The target is a 2Fe-2S ferredoxin-type domain-containing protein from Acidobacteriota, and the sequence used may be just one domain of it. Its binding site joins the N-terminal loops and helix, a neighbouring strand and a helical stretch further along the chain. The binder is a nanobody, numbered sequentially rather than by an antibody scheme.

Target sequence: MNLTNLEDILEPFNRLIQINIQDETVSVPENNYLLRCLQFLKLEAISMGDFCWNGNCANCQVWVITDNGEKPVLSCRTRVQEGMKISRMSDTLKAIFIKPAP

Starting nanobody: QVQLVESGGGSVQAGGSLRLSCAASGYTINDHIMAWFRQAPGKGDERVAVIIAIAGSTNYADSVKGRFTISQDNAKNTVYLQMNSLKPEDTALYYCASKDTFRVRDGYANWGQGTQVTVSS

Computed backbone of the complex, before any changes:
């Protein structure tokens, strides 16, 4: 994956929507898979990361809060929705989004 | 009127550092994807760094990764390129460009005039 092209392959979008990652509200493109939205937020790290983008690995797994509790989903296969709340991430994603405590 | 103005170019010895600036007017950089390109003599254009301003997310060409850093200052409506560990191969005309975040497929619509960087041995 080189520098230039991931923002050019996002699905068309007309607005940013709000989601939550562990108490932090972030703005991401509508009409995209969640892993593309994470890429929008951390372009180099996600682009260079060990992700299959096809659902065959669990490196993109997150847990989303629903009415029935936490549900594991593959962010590469899950469409982003307004107000989506991500409570946990895989170790691969934690290394990118969540700094470990000293 | 929409305008991008680069500054900070110059001559430096190999191993040195320079910081380029790209000041935007006529629009807010936070609504745009900002990029630095370079053109060496007899060579095609190379995009060396990009920032998605609203997200603060960045990406770099392999040729500059670890040495160059793109950043932004929204209060000054300015994008920077910090260039460290410069090599003679980095000698080029450096210029910035922008495109609307919601029109990523339309390509870069705004271009600066460029600032020359010369790295001597």
């Amino acid at each position: 994956m080189n520098l230039t092209n991931l923002e050019d392959i996002l699905e068309p979008f007309n607005r940013l929507i709000q989601i939550n990652i562990q108490d932090e509200t972030v703005s991401v493109p509508e009409n995209n898979y969640l892993l593309r939205c994470l890429q929008f937020l951390k372009l180099e790290a996600i682009s260079m990361g060990d992700f299959c983008w096809n659902g065959n690995c669990a490196n993109c797994q997150v847990w989303v809060i629903t009415d029935n509790g936490e549900k594991p989903v593959l962010s590469c296969r899950t469409r982003v929705q307004e107000g989506m709340k991500i409570s946990r991430m895989s170790d691969t994603l934690k290394a990118i989004f969540i700094k470990p405590a000293p | 009127q929409v305008q991008l103005v680069e500054s900070g170019g110059g001559s430096v010895q190999a191993g040195g550092s320079l910081r380029l600036s790209c000041a935007a007017s006529g629009y807010t950089i936070n609504d745009h994807i900002m990029a630095w390109f370079r053109q060496a003599p007899g060579k095609g254009d190379e995009r060396v760094a990009v920032i998605i301003a609203i997200a603060g997310s960045t990406n770099y060409a392999d040729s500059v990764k670890g040495r160059f850093t793109i950043s932004q200052d929204n209060a000054k409506n300015t994008v920077y390129l910090q260039m460290n560990s410069l090599k003679p191969e980095d000698t080029a005309l450096y210029y910035c460009a922008s495109k609307d975040t919601f029109r990523v497929r339309d390509g870069y619509a705004n271009w600066g005039q460029g600032t020359q960087v010369t790295v001597s041995s």

All structures and binding outcomes here are predictions from modelled interfaces, not measurements. Every swap is made in the binder, and each variant is compared with the parent sequence, the best design up to that point.

## Variant 1: position 105

The swap p.Arg105Leu replaces a CDR3 arginine that hydrogen-bonds to the backbone of target Leu10. With it introduced, predicted affinity falls, and the parent stays. No reliable bound arrangement emerges. Leucine has neither charge nor a side-chain hydrogen-bond donor, and either may be missed.

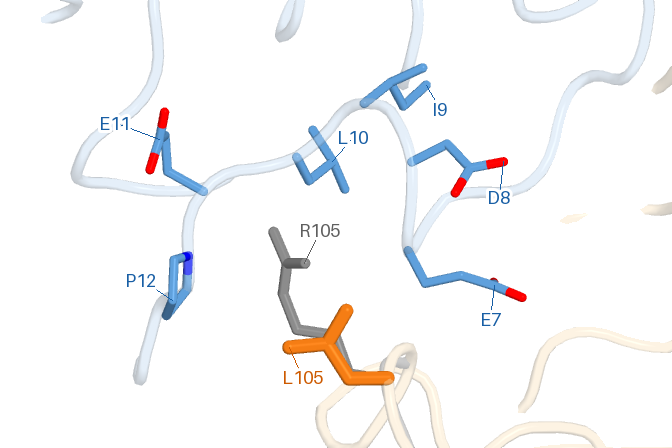
The swap p.Arg105Leu near target Glu7, Leu10 and Pro12, with the old side chain gray, the new one orange and target residues blue. Dashes in these pictures mark polar contacts in a single prediction; only those that persist from model to model count as bonds in the text.

## Variant 2: position 59

In CDR2, p.Asn59Glu alters a residue lying against target Leu3, Leu43 and Glu44. The predicted outcome is a gain, and Glu59 enters the parent sequence.

Glutamate keeps those neighbours and hydrogen-bonds to both the side chain and backbone of target Thr4. Binder Ser57 gives up packing on target Lys42 but gains bonds to the backbone of Leu41 and Leu43. The longer acceptor probably anchors CDR2 more securely.

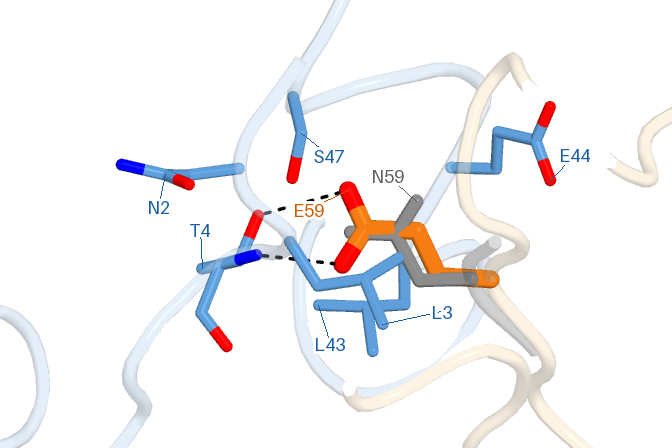
The swap p.Asn59Glu among target Leu3, Thr4, Leu43 and Glu44.

## Variant 3: position 105

In the current parent, Arg105 rests against target Pro12. Under p.Arg105Val, interaction is expected to be strongly disfavoured, and the swap is dropped. The docking is too uncertain to assign contacts, but short, nonpolar valine plausibly lacks arginine's reach and polar tip.

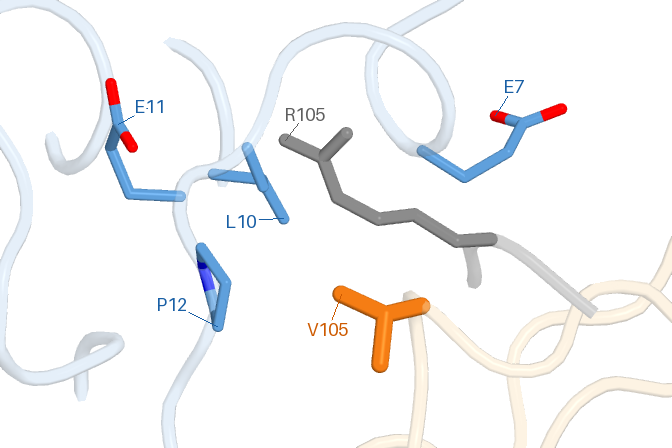
The swap p.Arg105Val near target Glu7, Leu10 and Pro12.

## Variant 4: positions 54 and 58

The pair p.Ile54Phe/p.Thr58Ile changes two CDR2 residues. Ile54 touches target Leu16 and Phe40, while Thr58 shares a backbone-to-backbone hydrogen bond with target Glu44. With both swaps introduced, predicted affinity falls sharply, and neither is kept. The complex cannot be modelled with confidence, and the loss cannot be assigned to either swap alone.

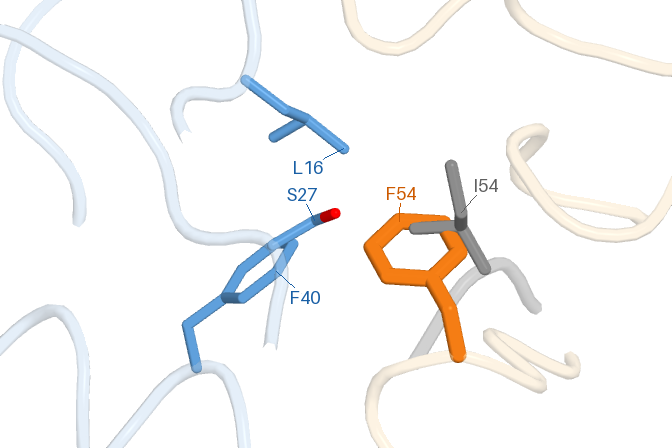
The p.Ile54Phe swap beside target Leu16, Ser27 and Phe40.

## Variant 5: position 54

The swap p.Ile54Leu moves a single branch in the side chain bridging target Leu16 and Phe40. The computed outcome is a large loss, so isoleucine stays.

Leucine touches only Leu16, and binder Ser57 loses its bonds to the backbone of target Leu41 and Leu43. Shape apparently matters here beyond hydrophobicity, since even an isomer unsettles the loop.

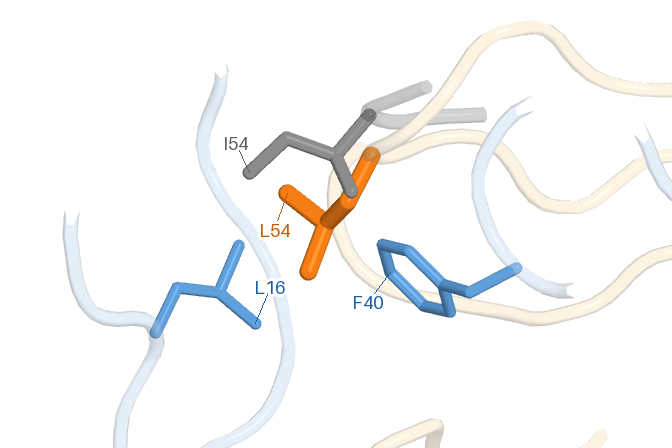
The swap p.Ile54Leu beside target Leu16 and Phe40.

## Variant 6: positions 50 and 101

The pair p.Val50Thr/p.Thr101Ile changes a CDR2 valine that grazes target Leu43 and a CDR3 threonine lying on target Phe13 and Phe40. Under this variant, interaction is predicted to be favoured, and both swaps join the parent sequence.

Thr50 makes no lasting target contact, Ile101 shifts onto target Leu16, and binder Arg105 now leans on target Glu7. Isoleucine plausibly suits this nonpolar patch, though this comparison cannot separate the two swaps.

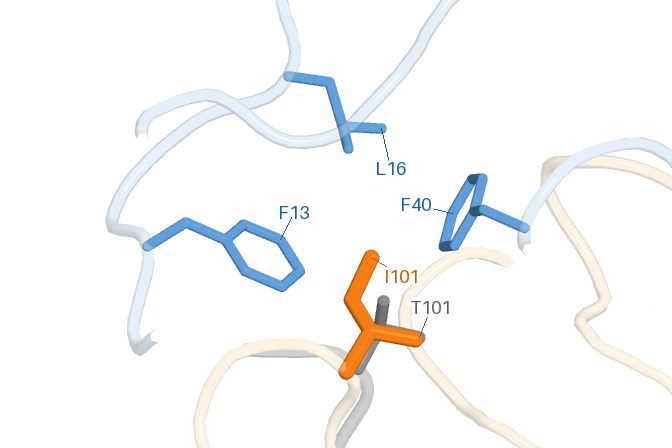
The p.Thr101Ile swap near target Phe13, Leu16 and Phe40.

## Variant 7: position 105

The swap p.Arg105Lys replaces a residue that now touches target Glu7 and bonds to the backbone of Leu10. With lysine introduced, predicted affinity holds about steady, and the parent retains arginine.

Lysine still lies against target Glu7 and bonds to that residue's backbone instead. Together with the leucine and valine results, this suggests that a long, positively charged donor suits the position.

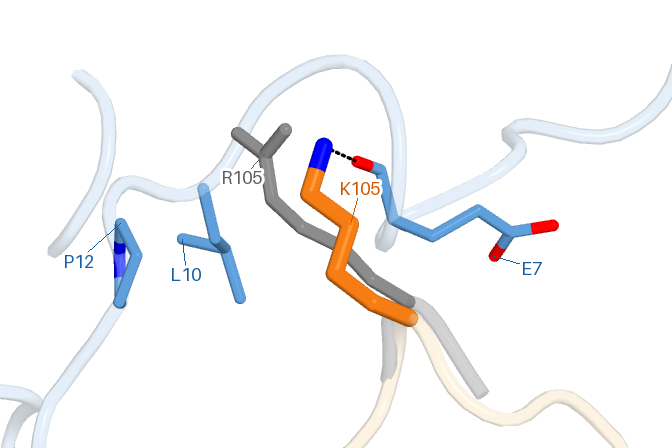
The swap p.Arg105Lys near target Glu7, Leu10 and Pro12.

## Variant 8: positions 59 and 101

The pair p.Glu59Asn/p.Ile101Thr restores two starting residues, replacing the glutamate bonded to target Thr4 and the isoleucine on target Leu16. The modelled outcome is a large loss, and the parent stands.

Asn59 bonds to the backbone of target Thr4 and to Glu44, but misses Thr4's side chain. Thr101 touches target Phe13 instead of Leu16, and the backbone of binder Tyr60 gains a bond to target Glu44. Either reversal could contribute to the loss.

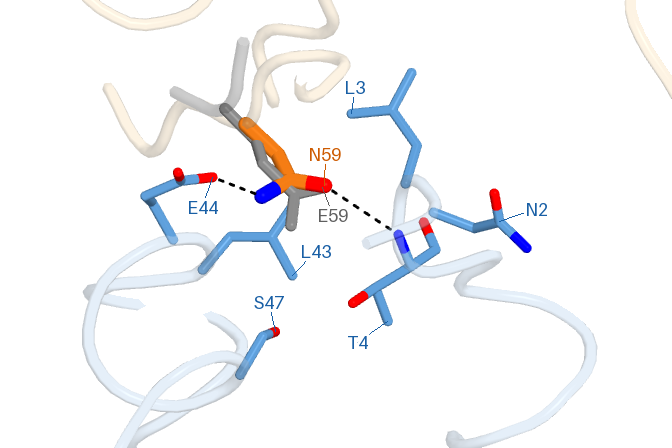
The p.Glu59Asn swap of the double variant, among target Leu3, Thr4, Leu43 and Glu44.

## Variant 9: position 59

Here p.Glu59Asn alone replaces the residue doubly bonded to target Thr4. Under this variant, interaction is expected to be disfavoured, so Glu59 remains.

Asparagine loses Thr4 altogether, and binder Ser57 trades its bonds to target Leu41 and Leu43 for packing on Lys42 and Leu43. The bond from binder Tyr60 to target Glu44 recurs, apparently without compensating. The decline is milder than in variant 8, suggesting that Ile101 contributes in its own right.

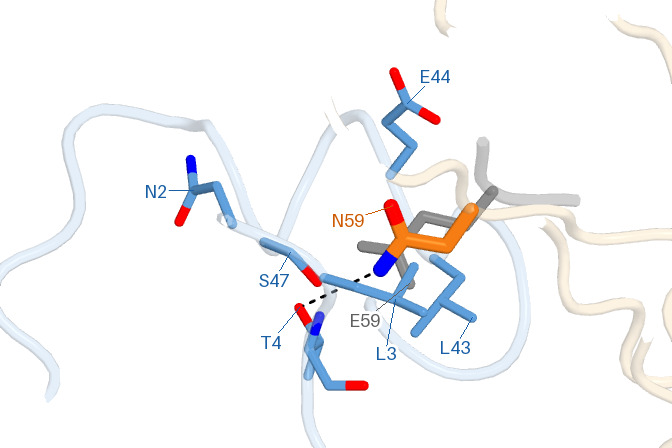
The single swap p.Glu59Asn among target Leu3, Thr4, Leu43 and Glu44.

## Variant 10: position 59

The swap p.Glu59Tyr puts a ring where glutamate bonds to target Thr4 and touches Leu3, Leu43 and Glu44. With it introduced, predicted affinity drops steeply, and the parent is unchanged.

Tyrosine reaches target Ser47 but leaves Leu3 and makes no hydrogen bond to Thr4. Binder Arg47 also loses target Leu3, and binder Ser57 again loses its bonds to target Leu41 and Leu43. Bulk seems a poor substitute for a well-placed acceptor.

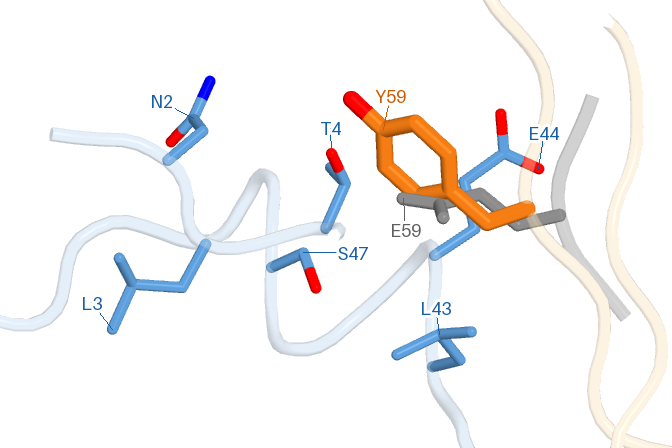
The swap p.Glu59Tyr near target Leu3, Thr4, Glu44 and Ser47.

## Variant 11: position 104

In CDR3, p.Val104Leu lengthens a side chain that rests on target Glu7. The predicted outcome is a gain, and Leu104 is carried forward.

Leucine keeps Glu7 and reaches target Leu6 in the same helix. The added hydrophobic contact probably outweighs the lost bond between binder Arg105 and the backbone of target Leu10.

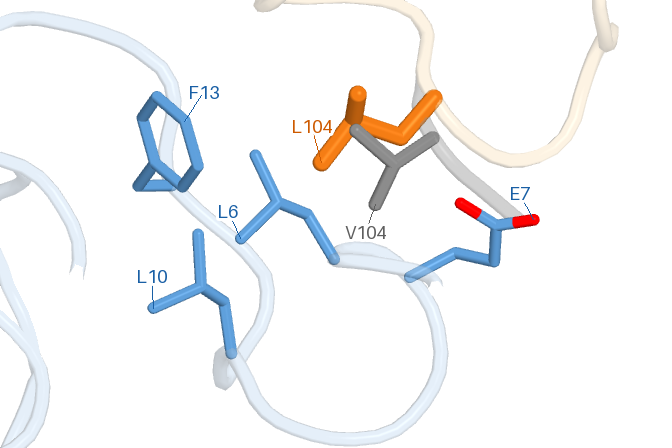
The swap p.Val104Leu near target Leu6, Glu7, Leu10 and Phe13.

## Variant 12: positions 57 and 102

The pair p.Ser57Thr/p.Phe102Tyr changes a CDR2 serine bonded to the target backbone from Phe40 to Leu43, and a CDR3 ring covering target Phe13 to Leu16. Under this variant, interaction is predicted to be largely unaffected, and neither swap is adopted.

Thr57 keeps the bonds to target Leu41 and Leu43 only, while Tyr102 loses target Leu16. Binder Asp62 gains a bond to the backbone of target Met1, and binder Ile101 reaches target Phe13. These changes may offset one another.

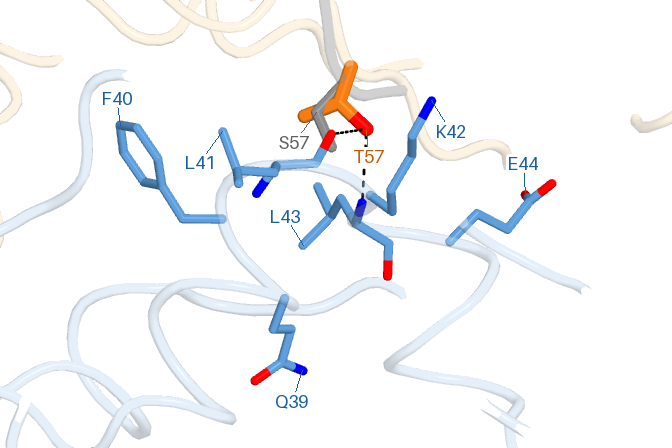
The p.Ser57Thr swap beside target Phe40, Leu41, Lys42 and Leu43.

## Variant 13: position 31

The swap p.Asp31Ser alters a CDR1 residue with no persistent target contact. With it introduced, computed affinity stays much the same, and Asp31 is retained. Serine also stays clear of the target, which probably explains the indifference, although binder Arg105 regains its bond to target Leu10.

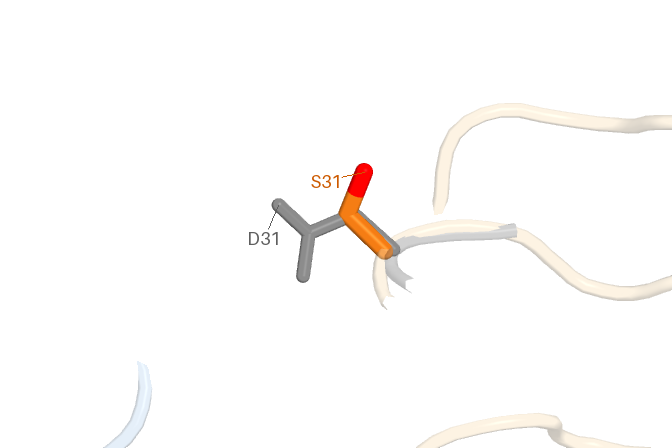
The swap p.Asp31Ser, with no target residue near enough to be drawn.

## Variant 14: position 102

The swap p.Phe102Glu places an acid where the ring covers target Phe13, Asn14, Arg15 and Leu16. The modelled outcome is a loss, so phenylalanine stays.

Glutamate touches only target Asn14 and Arg15, forming no salt bridge with the arginine. Losing both hydrophobic partners likely costs more than is recovered by new contacts of binder Ile54 with target Ser27 and binder Ile101 with target Phe40.

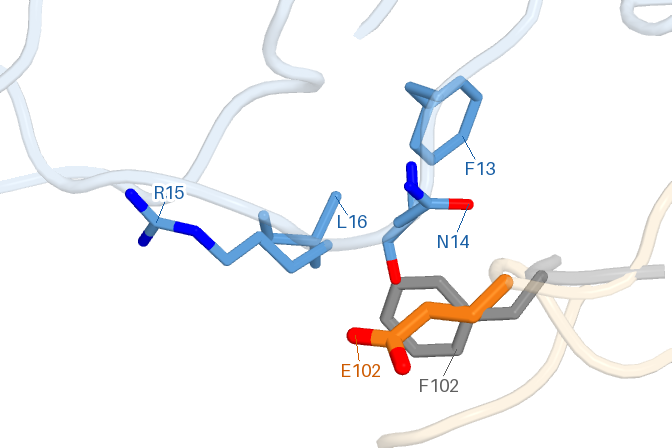
The swap p.Phe102Glu beside target Phe13, Asn14, Arg15 and Leu16.

## Variant 15: position 55

In CDR2, p.Ala55Trp enlarges a residue tucked against target Phe40 and Leu41. Under this variant, interaction is expected to be heavily disfavoured, and the swap is discarded.

Tryptophan leaves Phe40 for target Val26 and Ser27, bonding to the latter's backbone. Binder Ile54 loses target Leu16, and binder Ser57 loses its bond to target Leu43. The ring appears too large to let the loop sit as before.

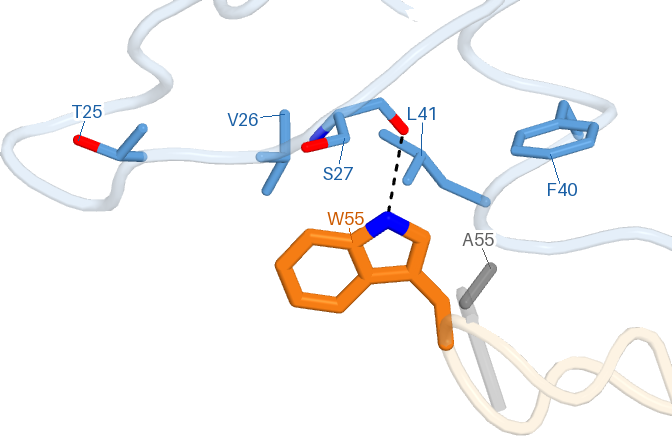
The swap p.Ala55Trp near target Val26, Ser27, Phe40 and Leu41.

## Variant 16: position 58

The swap p.Thr58Ile, now alone, changes the residue whose backbone pairs with target Glu44. With it introduced, predicted affinity falls, and the parent keeps threonine.

Ile58 only brushes Glu44, while binder Ile52 loses target Leu43 and binder Ile54 loses target Phe40. Since the missing bond involves only backbone atoms, the effect is probably indirect, through loop conformation.

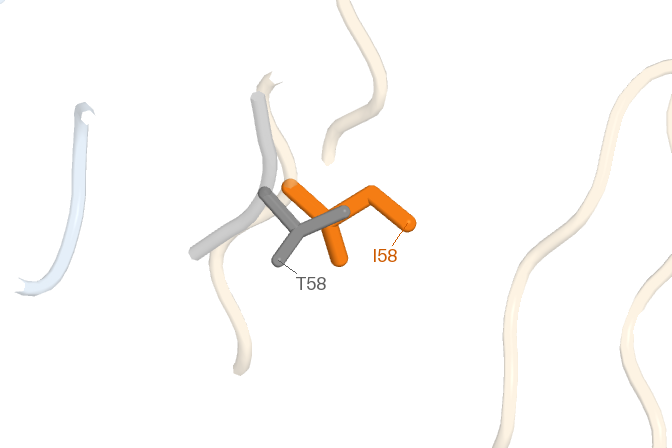
The swap p.Thr58Ile, with no target residue within drawing range.

## Variant 17: position 57

The swap p.Ser57Ile replaces the serine bonded to the backbone of target Phe40, Leu41, Lys42 and Leu43. The computed outcome is a large loss, and serine remains. No dependable binding geometry results. Isoleucine is bulkier and lacks the hydroxyl that serine and threonine share, so it probably cannot satisfy this run of backbone groups.

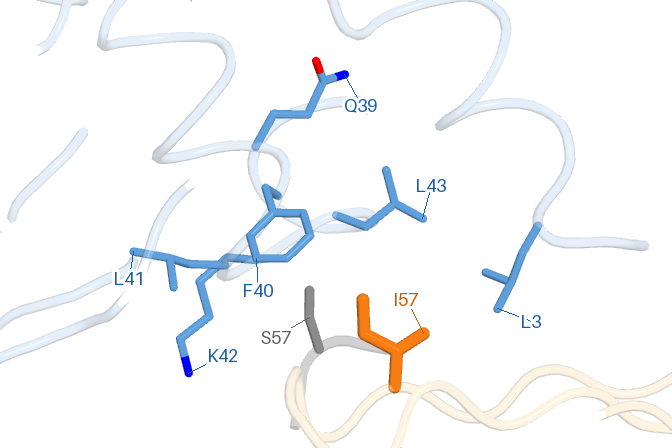
The swap p.Ser57Ile near target Phe40, Leu41, Lys42 and Leu43.

## Variant 18: position 55

The swap p.Ala55Met puts a long, flexible side chain in place of the methyl touching target Phe40 and Leu41. Under this variant, interaction is predicted to be disfavoured, and alanine is kept.

Like tryptophan, methionine holds Leu41 but exchanges Phe40 for target Val26 and Ser27. Its smaller penalty fits a cramped position where cost grows with bulk.

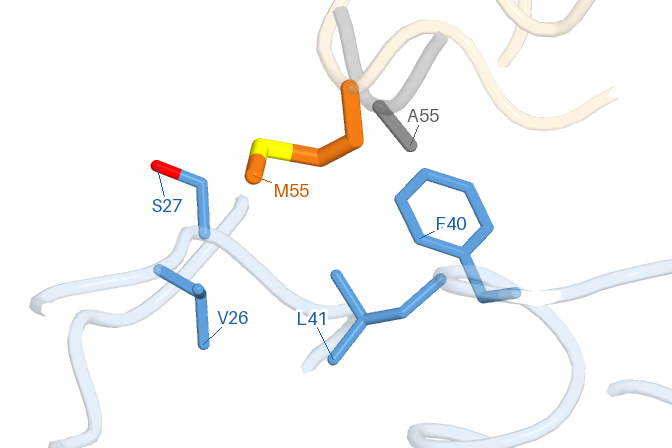
The swap p.Ala55Met near target Val26, Ser27, Phe40 and Leu41.

## The resulting design

The best design is variant 11, which carries p.Val50Thr/p.Asn59Glu/p.Thr101Ile/p.Val104Leu. It is predicted to bind far better than the starting nanobody, with a confidently modelled interface.

Final nanobody: QVQLVESGGGSVQAGGSLRLSCAASGYTINDHIMAWFRQAPGKGDERVATIIAIAGSTEYADSVKGRFTISQDNAKNTVYLQMNSLKPEDTALYYCASKDIFRLRDGYANWGQGTQVTVSS

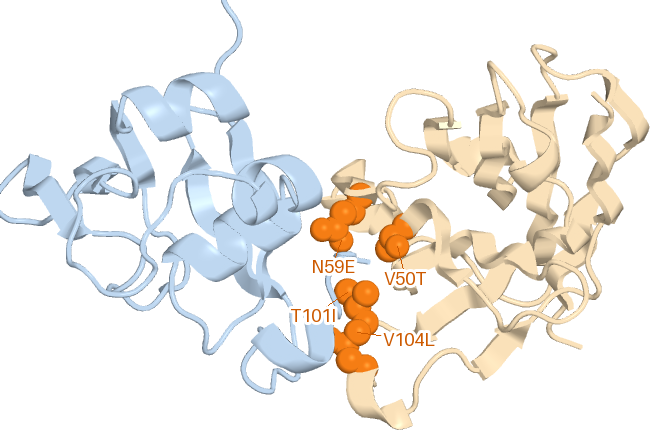
The whole final complex, with the target pale blue, the binder pale orange and the side chains that differ from the start as orange spheres.

## What this target wants from a binder

The predictions favour a closely fitted CDR2 along target Phe40 to Glu44. On the binder, that means isoleucine at 54 to bridge target Leu16 and Phe40, small alanine at 55, and a small hydroxyl side chain at 57 for the target backbone. Threonine at 58 preserves backbone pairing with target Glu44, and glutamate at 59 secures target Thr4.

In CDR3, they favour isoleucine at 101 against target Leu16, an aromatic ring at 102 over target Phe13 and its neighbours, leucine at 104 against target Leu6, and arginine or lysine at 105. Untested supporting contacts include binder Arg47 with target Leu3 to Asn5, and salt bridges from binder Lys65 and Lys99 to target Glu44 and Glu7, respectively.

The predictions disfavour leucine at 54, bulk at 55, isoleucine at 57 or 58, asparagine or tyrosine at 59, an acid at 102 and aliphatic residues at 105. New contacts tend not to help when they displace the close packing and hydrogen bonds that seat CDR2.